Q: The target is a C1q domain-containing protein from Bacillota, possibly just one domain of it: MFSAYSTPPASGSNNNPLEFDQNAESVGTGITHTAGSSDFTVTAPGLYTAAFHTNAAPASGVNFPLTVTLLLQQNGTAVPGAAAQHTFHTSADNATLSFSFPLQISSTPSVLRVMAQGGNFLYSAASFSLYKIG

The starting nanobody, numbered sequentially along its chain, is: QVQLQESGGGLVQAGGSLRLSCAASAANFSSYDMGWYRQAPGKERAAAAAADSEGTLYAADSVKGRFTISRDNAKNTVYLQMNSLKPEDTAVYYCAAWRWINGLRMYWGQGTQVTVSS

Here is the predicted structure of the unmutated complex.
């Protein structure tokens, strides 16, 4: 099991992964992450559950409507079903985006990250947790 | 409603120091997270340092050990002490306040220019 989170609001943008500046809980040795980075490296094959949430807001100066998608990638490839999306209509809109999804990891090392797509936004209190369940 | 006004920016030689101040006009200033963001030309605005309402501090890796954030809730003011300045610290520095009530609410100052010459 491994968890990490972000603290001050950070800029997100199209085709850039989210970063997690704080490492929180760690049990076992099969999952590693460097604080401040985007990548979670899995070295033990198995069935995992990934859980993600964040708060998000539009960046300054964006055009509306603005659609932001946050999705789990494994080795640069989107994991089908592990995604969240919101469309902002005004600068006052805020959203919580989350997903939880089981993931079979057969080939290791495997690199997981939360990728952003769409336009410019702010994210804060982003949290990523990874549990080995089998 | 929060209004923020930065001061203390300017031109300084590499290796020098500056102290930025941010005066806040806010009811319940102590309930806000506060921070300093910076934006260099052609770059995105990014957090340099932050202090949450409970006193937890954050500093970006590029400024750790050189920049110190502090806040004075009695004066509604947040400070950024910048030591050992480098040319790559040249940016517009923005004071920011935010809190988590029904989502993220961000407030920004107008910015103050810091220029570090070699």
């Amino acid at each position: 099991m491994f968890s990490a989170y972000s603290t001050p609001p950070a800029s997100g943008s199209n085709n850039n992964p989210l970063e997690f500046d704080q490492n929180a809980e760690s049990v076992g040795t099969g999952i590693t992450h460097t604080a401040g980075s985007s990548d979670f490296t899995v070295t033990a094959p198995g069935l995992y559950t990934a859980a993600f949430h964040t708060n998000a807001a539009p960046a300054s100066g964006v055009n509306f409507p603005l659609t932001v998608t946050l999705l789990l990638q494994q080795n640069g490839t989107a994991v089908p079903g592990a995604a969240a999306q919101h469309t902002f209509h005004t600068s006052a809109d805020n959203a919580t985006l989350s997903f939880s999804f089981p993931l079979q990891i057969s080939s290791t090392p495997s690199v997981l990250r939360v990728m952003a797509q769409g336009g410019n936004f702010l994210y804060s209190a982003a949290s990523f947790s990874l549990y080995k369940i089998g | 409603q929060v209004q923020l006004q930065e001061s203390g920016g300017g031109l300084v030689q590499a290796g020098g120091s500056l102290r930025l101040s941010c005066a806040a006009s806010a009811a319940n200033f102590s309930s806000y997270d506060m921070g300093w963001y910076r934006q260099a030309p052609g770059k995105e605005r990014a957090a340099a340092a932050a202090a949450d309402s409970e006193g937890t501090l954050y500093a970006a890796d590029s400024v750790k050990g050189r920049f110190t954030i502090s806040r004075d809730n009695a004066k509604n003011t947040v400070y950024l002490q910048m030591n050992s300045l480098k040319p790559e610290d040249t940016a517009v520095y923005y004071c920011a306040a935010w809190r988590w009530i029904n989502g993220l609410r961000m407030y920004w100052g107008q910015g103050t220019q810091v220029t570090v010459s070699s």

A: Every structure and binding outcome here comes from computation, not from experimental measurement.

Q: The binder's Arg99, in CDR3, has no steady contact with the target. What does R99S do?

A: The mutant ranks higher and becomes the current lead. Ser99 makes no steady contact either, but the pose shifts: binder Tyr58 hydrogen-bonds to target Asp21 and packs against Gln22, while the backbone of binder Ala59 hydrogen-bonds to Gln22. The benefit seems indirect.

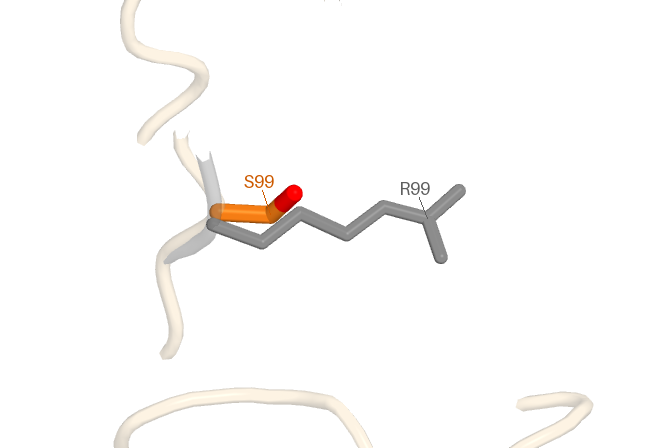
R99S, with the old binder laid onto the new pose and no target residue close enough to draw; close-ups show old side chains gray, new ones orange and target residues blue. The close-ups each come from a single predicted structure, whose polar contacts are dashed; some don't hold up in repeat predictions, and the text doesn't count them.

Q: In CDR2, Tyr58 lies against target Tyr5, Thr7, Pro8, Asp21 and Gln22, hydrogen-bonding to Asp21. What about Y58R?

A: It is computed to be unfavorable and is dropped. Arginine touches only Thr7. Despite Asp21's negative charge, this patch apparently suits an aromatic ring better than a flexible, positive side chain.

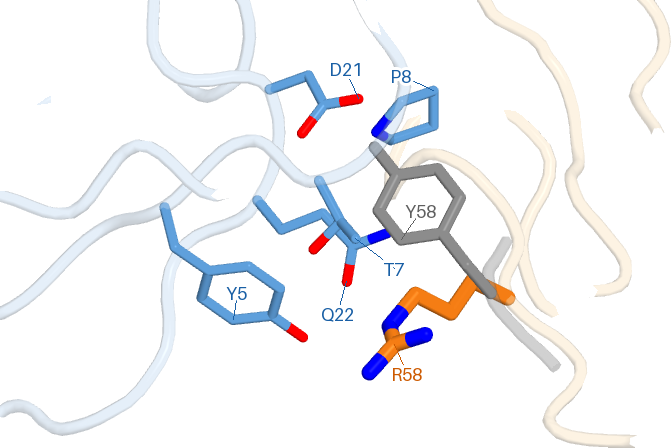
Y58R with target Tyr5, Thr7, Pro8, Asp21 and Gln22.

Q: Gly103 in CDR3 shares a backbone-to-backbone hydrogen bond with target Ala92. How does G103V fare?

A: It ranks far lower, so glycine stays. No reliable pose emerges. Valine's branched side chain may crowd the target or restrict a bend that glycine allows.

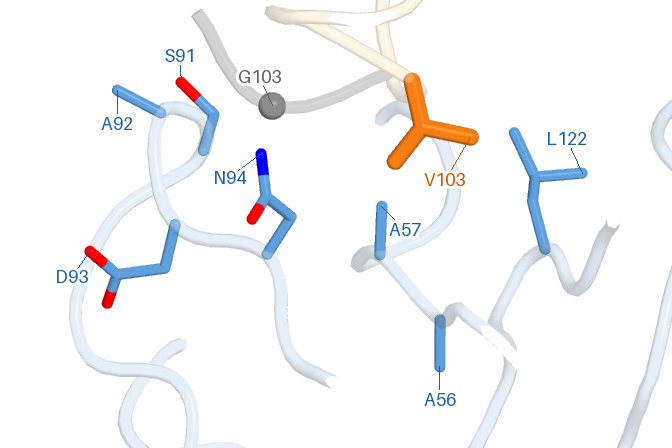
G103V laid onto the earlier pose, near target Ala92, Asp93 and Asn94.

Q: CDR3's Trp100 rests against target Asn55, Ala56, Ala57 and Asn94, with a backbone hydrogen bond to Asn94. And W100L?

A: This mutation is expected to enhance affinity and is carried forward. Leu100 touches only Asn55, and the pose shifts again. Binder Leu104 gains target Tyr123 and Ser124, although Tyr58's hydrogen bond to Asp21 and the Gln22 contacts of Tyr58 and Ala59 disappear. The smaller residue may let Leu104 settle against the target's strands.

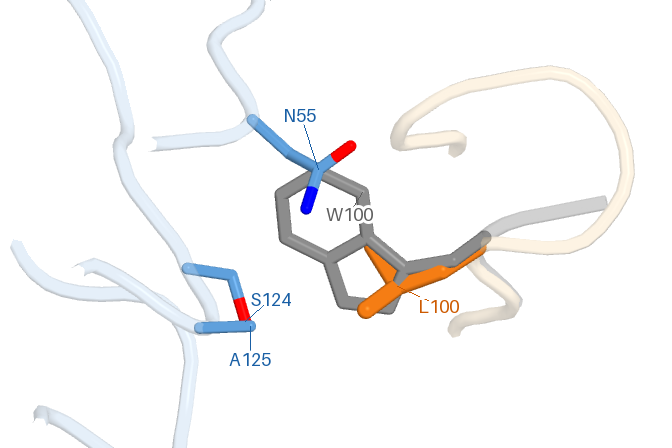
W100L, with the old binder laid onto the new pose, beside target Asn55, Ser124 and Ala125.

Q: Asp33, in CDR1, makes no lasting target contact. What happens with D33G?

A: The mutant ranks far higher and is now the current lead. Gly33 has no steady contact either, but binder Thr56 now packs against target Gln22, and Leu57's backbone hydrogen-bonds to it. Removing a charged side chain may help neighboring CDR2 seat itself.

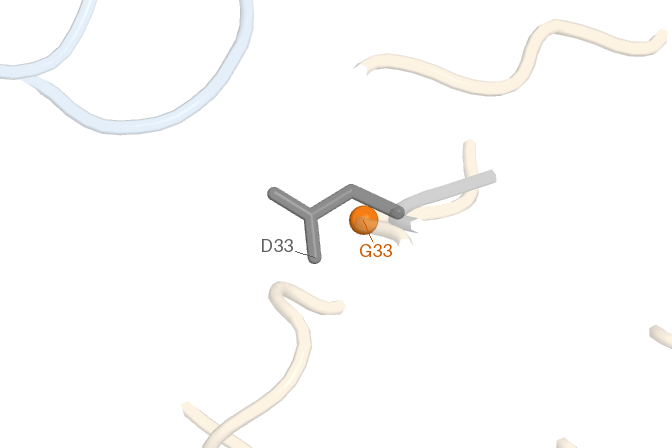
D33G, with no target residue close enough to draw.

Q: CDR3's Leu104 nestles among target Pro9, Ala56, Ala57, Leu122, Tyr123 and Ser124. What comes of L104Y?

A: It is computed to be strongly unfavorable, and leucine stays. The complex cannot be modelled with confidence. This largely nonpolar site probably lacks room for tyrosine's longer ring and hydroxyl.

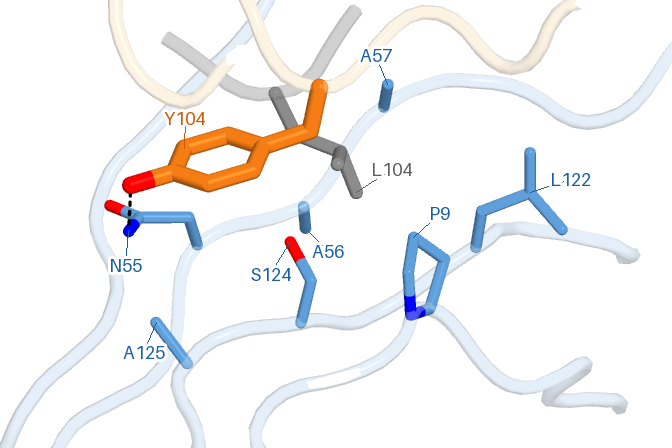
L104Y with target Pro9, Asn55, Ala56, Ala57, Leu122 and Ser124.

Q: Leu57 in CDR2 hydrogen-bonds to target Gln22 through its backbone. Does L57I matter?

A: It ranks about level, leaving the current lead unchanged. Isoleucine keeps the bond, as seems reasonable for a similar side chain at a backbone contact.

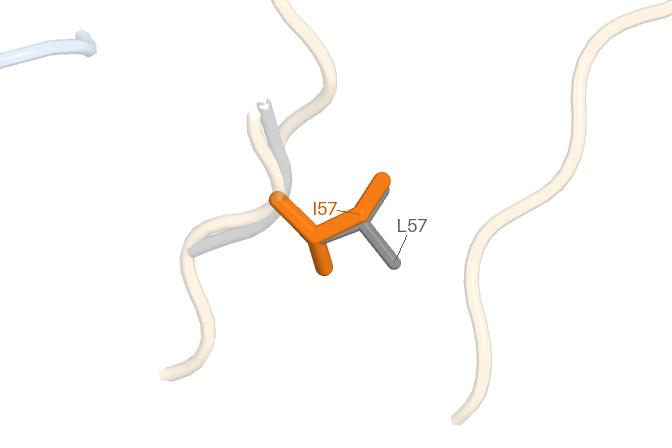
L57I, with no target residue close enough to draw.

Q: In CDR2, Asp52 grazes target Thr7, Thr56 packs against Thr7 and Gln22, and Leu57 has its backbone bond to Gln22. What about D52S, T56V and L57I together?

A: The combination is computed to be favorable, and all three join the current lead. Their contacts stay the same, while binder Asn102 loses a backbone hydrogen bond to target Asn94, so contacts don't explain the gain. L57I alone is neutral, which hints at the lost charge or the less polar valine, but neither can be credited separately.

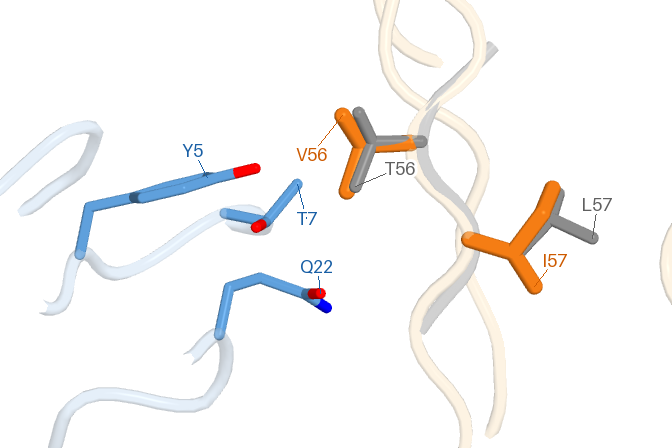
T56V and L57I with target Tyr5, Thr7 and Gln22.

Q: Leu104 still sits between target Pro9, Ala56, Ala57 and Leu122 through Ser124. What does L104K do?

A: It is expected to reduce affinity sharply and is discarded. No dependable pose is found. Burying a charge here is probably costly, and together with tyrosine this suggests the site prefers a compact, nonpolar side chain.

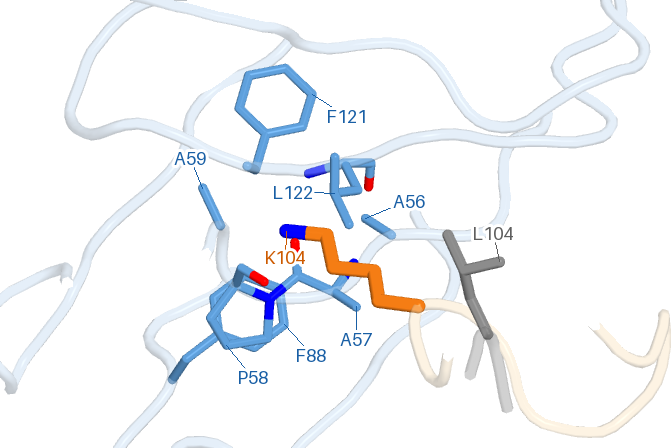
L104K laid onto the earlier pose, near target Ala56, Ala57, Phe88, Phe121 and Leu122.

Q: The binder's Ser52 only brushes target Thr7. How does S52G rank?

A: Far lower, so serine remains. Gly52 has no steady contact, and binder Val56 loses both Thr7 and Gln22. Glycine may leave CDR2 too flexible to hold Val56 in place.

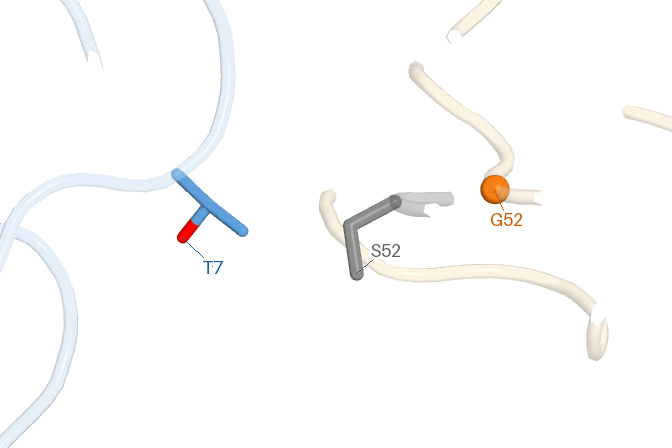
S52G with target Thr7.

Q: Arg105 in CDR3 hydrogen-bonds to the backbone of target Ala92. What follows from R105G?

A: The mutation is computed to be highly unfavorable and is not kept. Gly105 has no steady contact, and binder Leu104 loses target Pro9. Arginine's long reach plausibly tethers CDR3, while glycine may also loosen the loop.

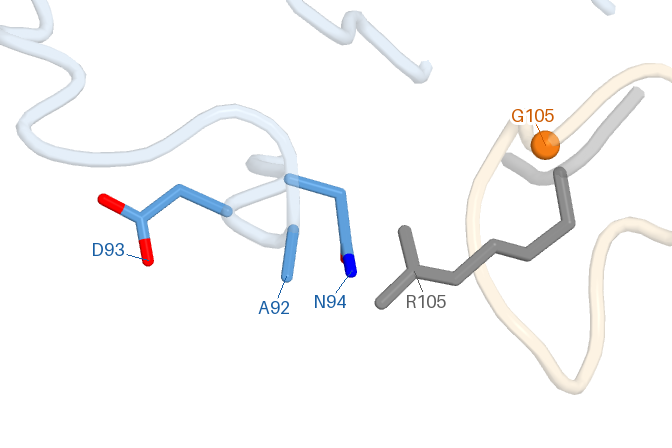
R105G with target Ala92, Asp93 and Asn94.

Q: The binder's Tyr58 now lies against target Pro8 and Asp21. And Y58L?

A: The mutant ranks far lower, and tyrosine stays. Leucine touches the same residues, but binder Ala47 loses Pro8 and Ile57 loses its bond to Gln22. Taken with the arginine result, this suggests the flat ring helps position the surrounding interface.

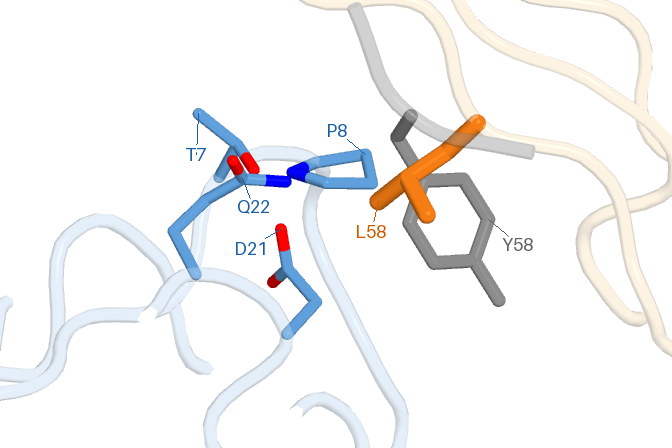
Y58L with target Thr7, Pro8, Asp21 and Gln22.

Q: In the current lead, Gly103 hardly touches target Asn94. What does G103Q do?

A: It is expected to reduce affinity and is set aside. Glutamine packs against Asn94, but that contact may not repay the loss of glycine's backbone freedom.

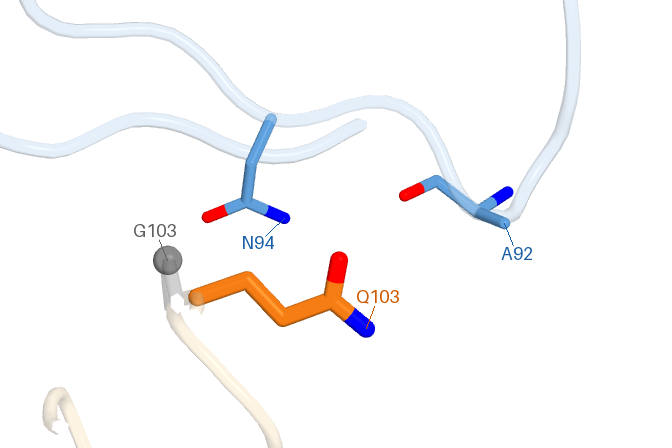
G103Q with target Ala92 and Asn94.

Q: Ala50, in CDR2, sits against target Pro8. How does A50K fare?

A: It ranks far lower, so alanine is retained. The prediction yields no trustworthy pose. A long, charged side chain probably cannot fit where a methyl group meets the proline ring.

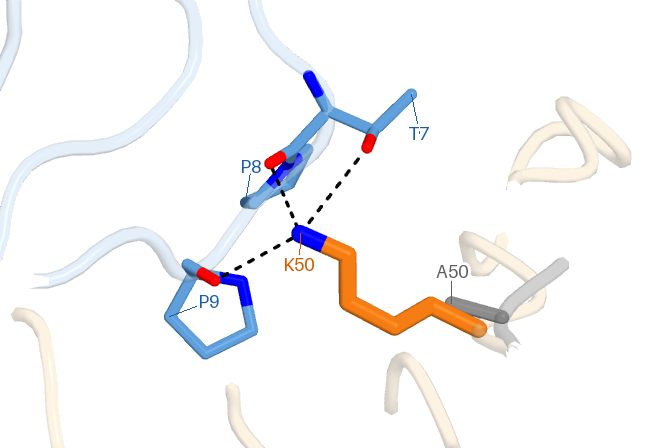
A50K with target Thr7, Pro8 and Pro9.

Q: What about G103Y, at the binder glycine that skims target Asn94?

A: It is computed to be unfavorable and is dropped. Tyrosine packs against Asn94, and binder Leu104 gains target Asn55. Since valine and glutamine also rank below glycine, loop shape seems to matter more here than added contact.

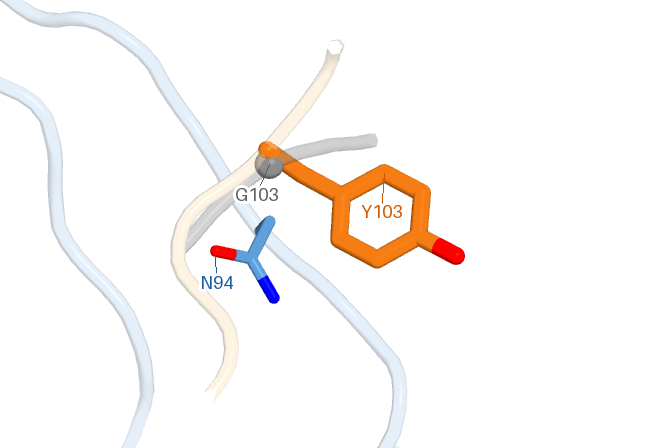
G103Y with target Asn94.

Q: CDR3's Asn102 makes only glancing contact with target Asn94. What is the effect of N102T?

A: Expected affinity is essentially unchanged, and the current lead stands. Thr102 gains a backbone hydrogen bond to Asn94, which apparently adds little.

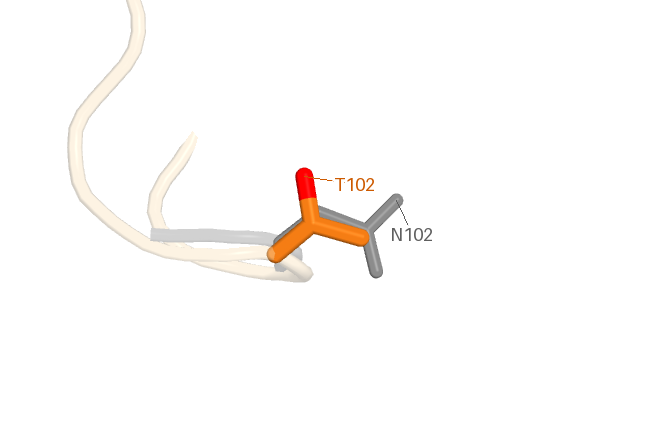
N102T, with no target residue close enough to draw.

Q: In CDR2, Ala50 meets target Pro8, Ser52 grazes Thr7, and Ile57's backbone bonds to Gln22. What happens with A50I, S52D and I57V together?

A: The mutant ranks far lower, and none is kept. Ile50 touches Thr7 and Pro8, Asp52 still grazes Thr7, and Val57 only brushes Gln22. Binder Val56 loses Gln22, Trp98 loses Pro8, and Leu104 loses Ala56. Isoleucine's bulk may wedge the surfaces apart, but the mutations' effects cannot be separated.

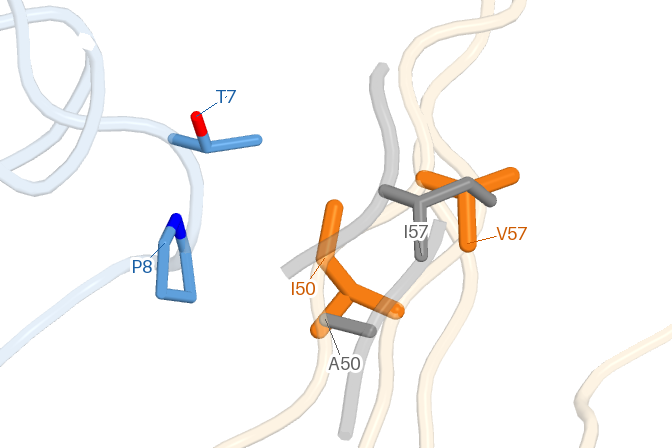
A50I and I57V with target Thr7 and Pro8.

Q: Which design ranks highest overall?

A: The one carrying D33G, D52S, T56V, L57I, R99S and W100L. It ranks far above the start, with a confidently predicted interface: QVQLQESGGGLVQAGGSLRLSCAASAANFSSYGMGWYRQAPGKERAAAAAASSEGVIYAADSVKGRFTISRDNAKNTVYLQMNSLKPEDTAVYYCAAWSLINGLRMYWGQGTQVTVSS

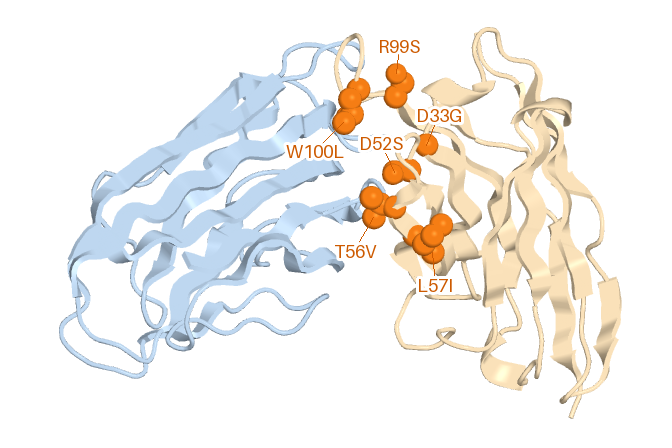
The final complex, with the target pale blue, the binder pale orange and side chains that differ from the start as orange spheres.

Q: What does this target want from a binder?

A: The predictions favor a close, mostly nonpolar fit around the target's Thr7, Pro8 and Pro9. Binder Ala47, Ala50, Tyr58 and Trp98 surround Pro8, while framework Tyr37 hydrogen-bonds to Pro9's backbone. Binder Leu104 and Met106 bridge Pro9 and Leu122, with Leu104 also covering Ala56, Ala57, Tyr123 and Ser124. At the edges, binder Val56 and the Ile57 backbone hold Gln22, Leu100 meets Asn55, and Arg105 reaches Ala92's backbone.

On the binder, they favor a compact hydrophobic residue at 104, tyrosine at 58, alanine at 50, arginine at 105, glycine at 103, and leucine over tryptophan at 100. Small, uncharged residues at 33 and 99 appear to help indirectly. They disfavor lysine at 50 or 104, tyrosine at 104, arginine or leucine at 58, glycine at 52 or 105, and larger side chains at 103, even when these add contacts.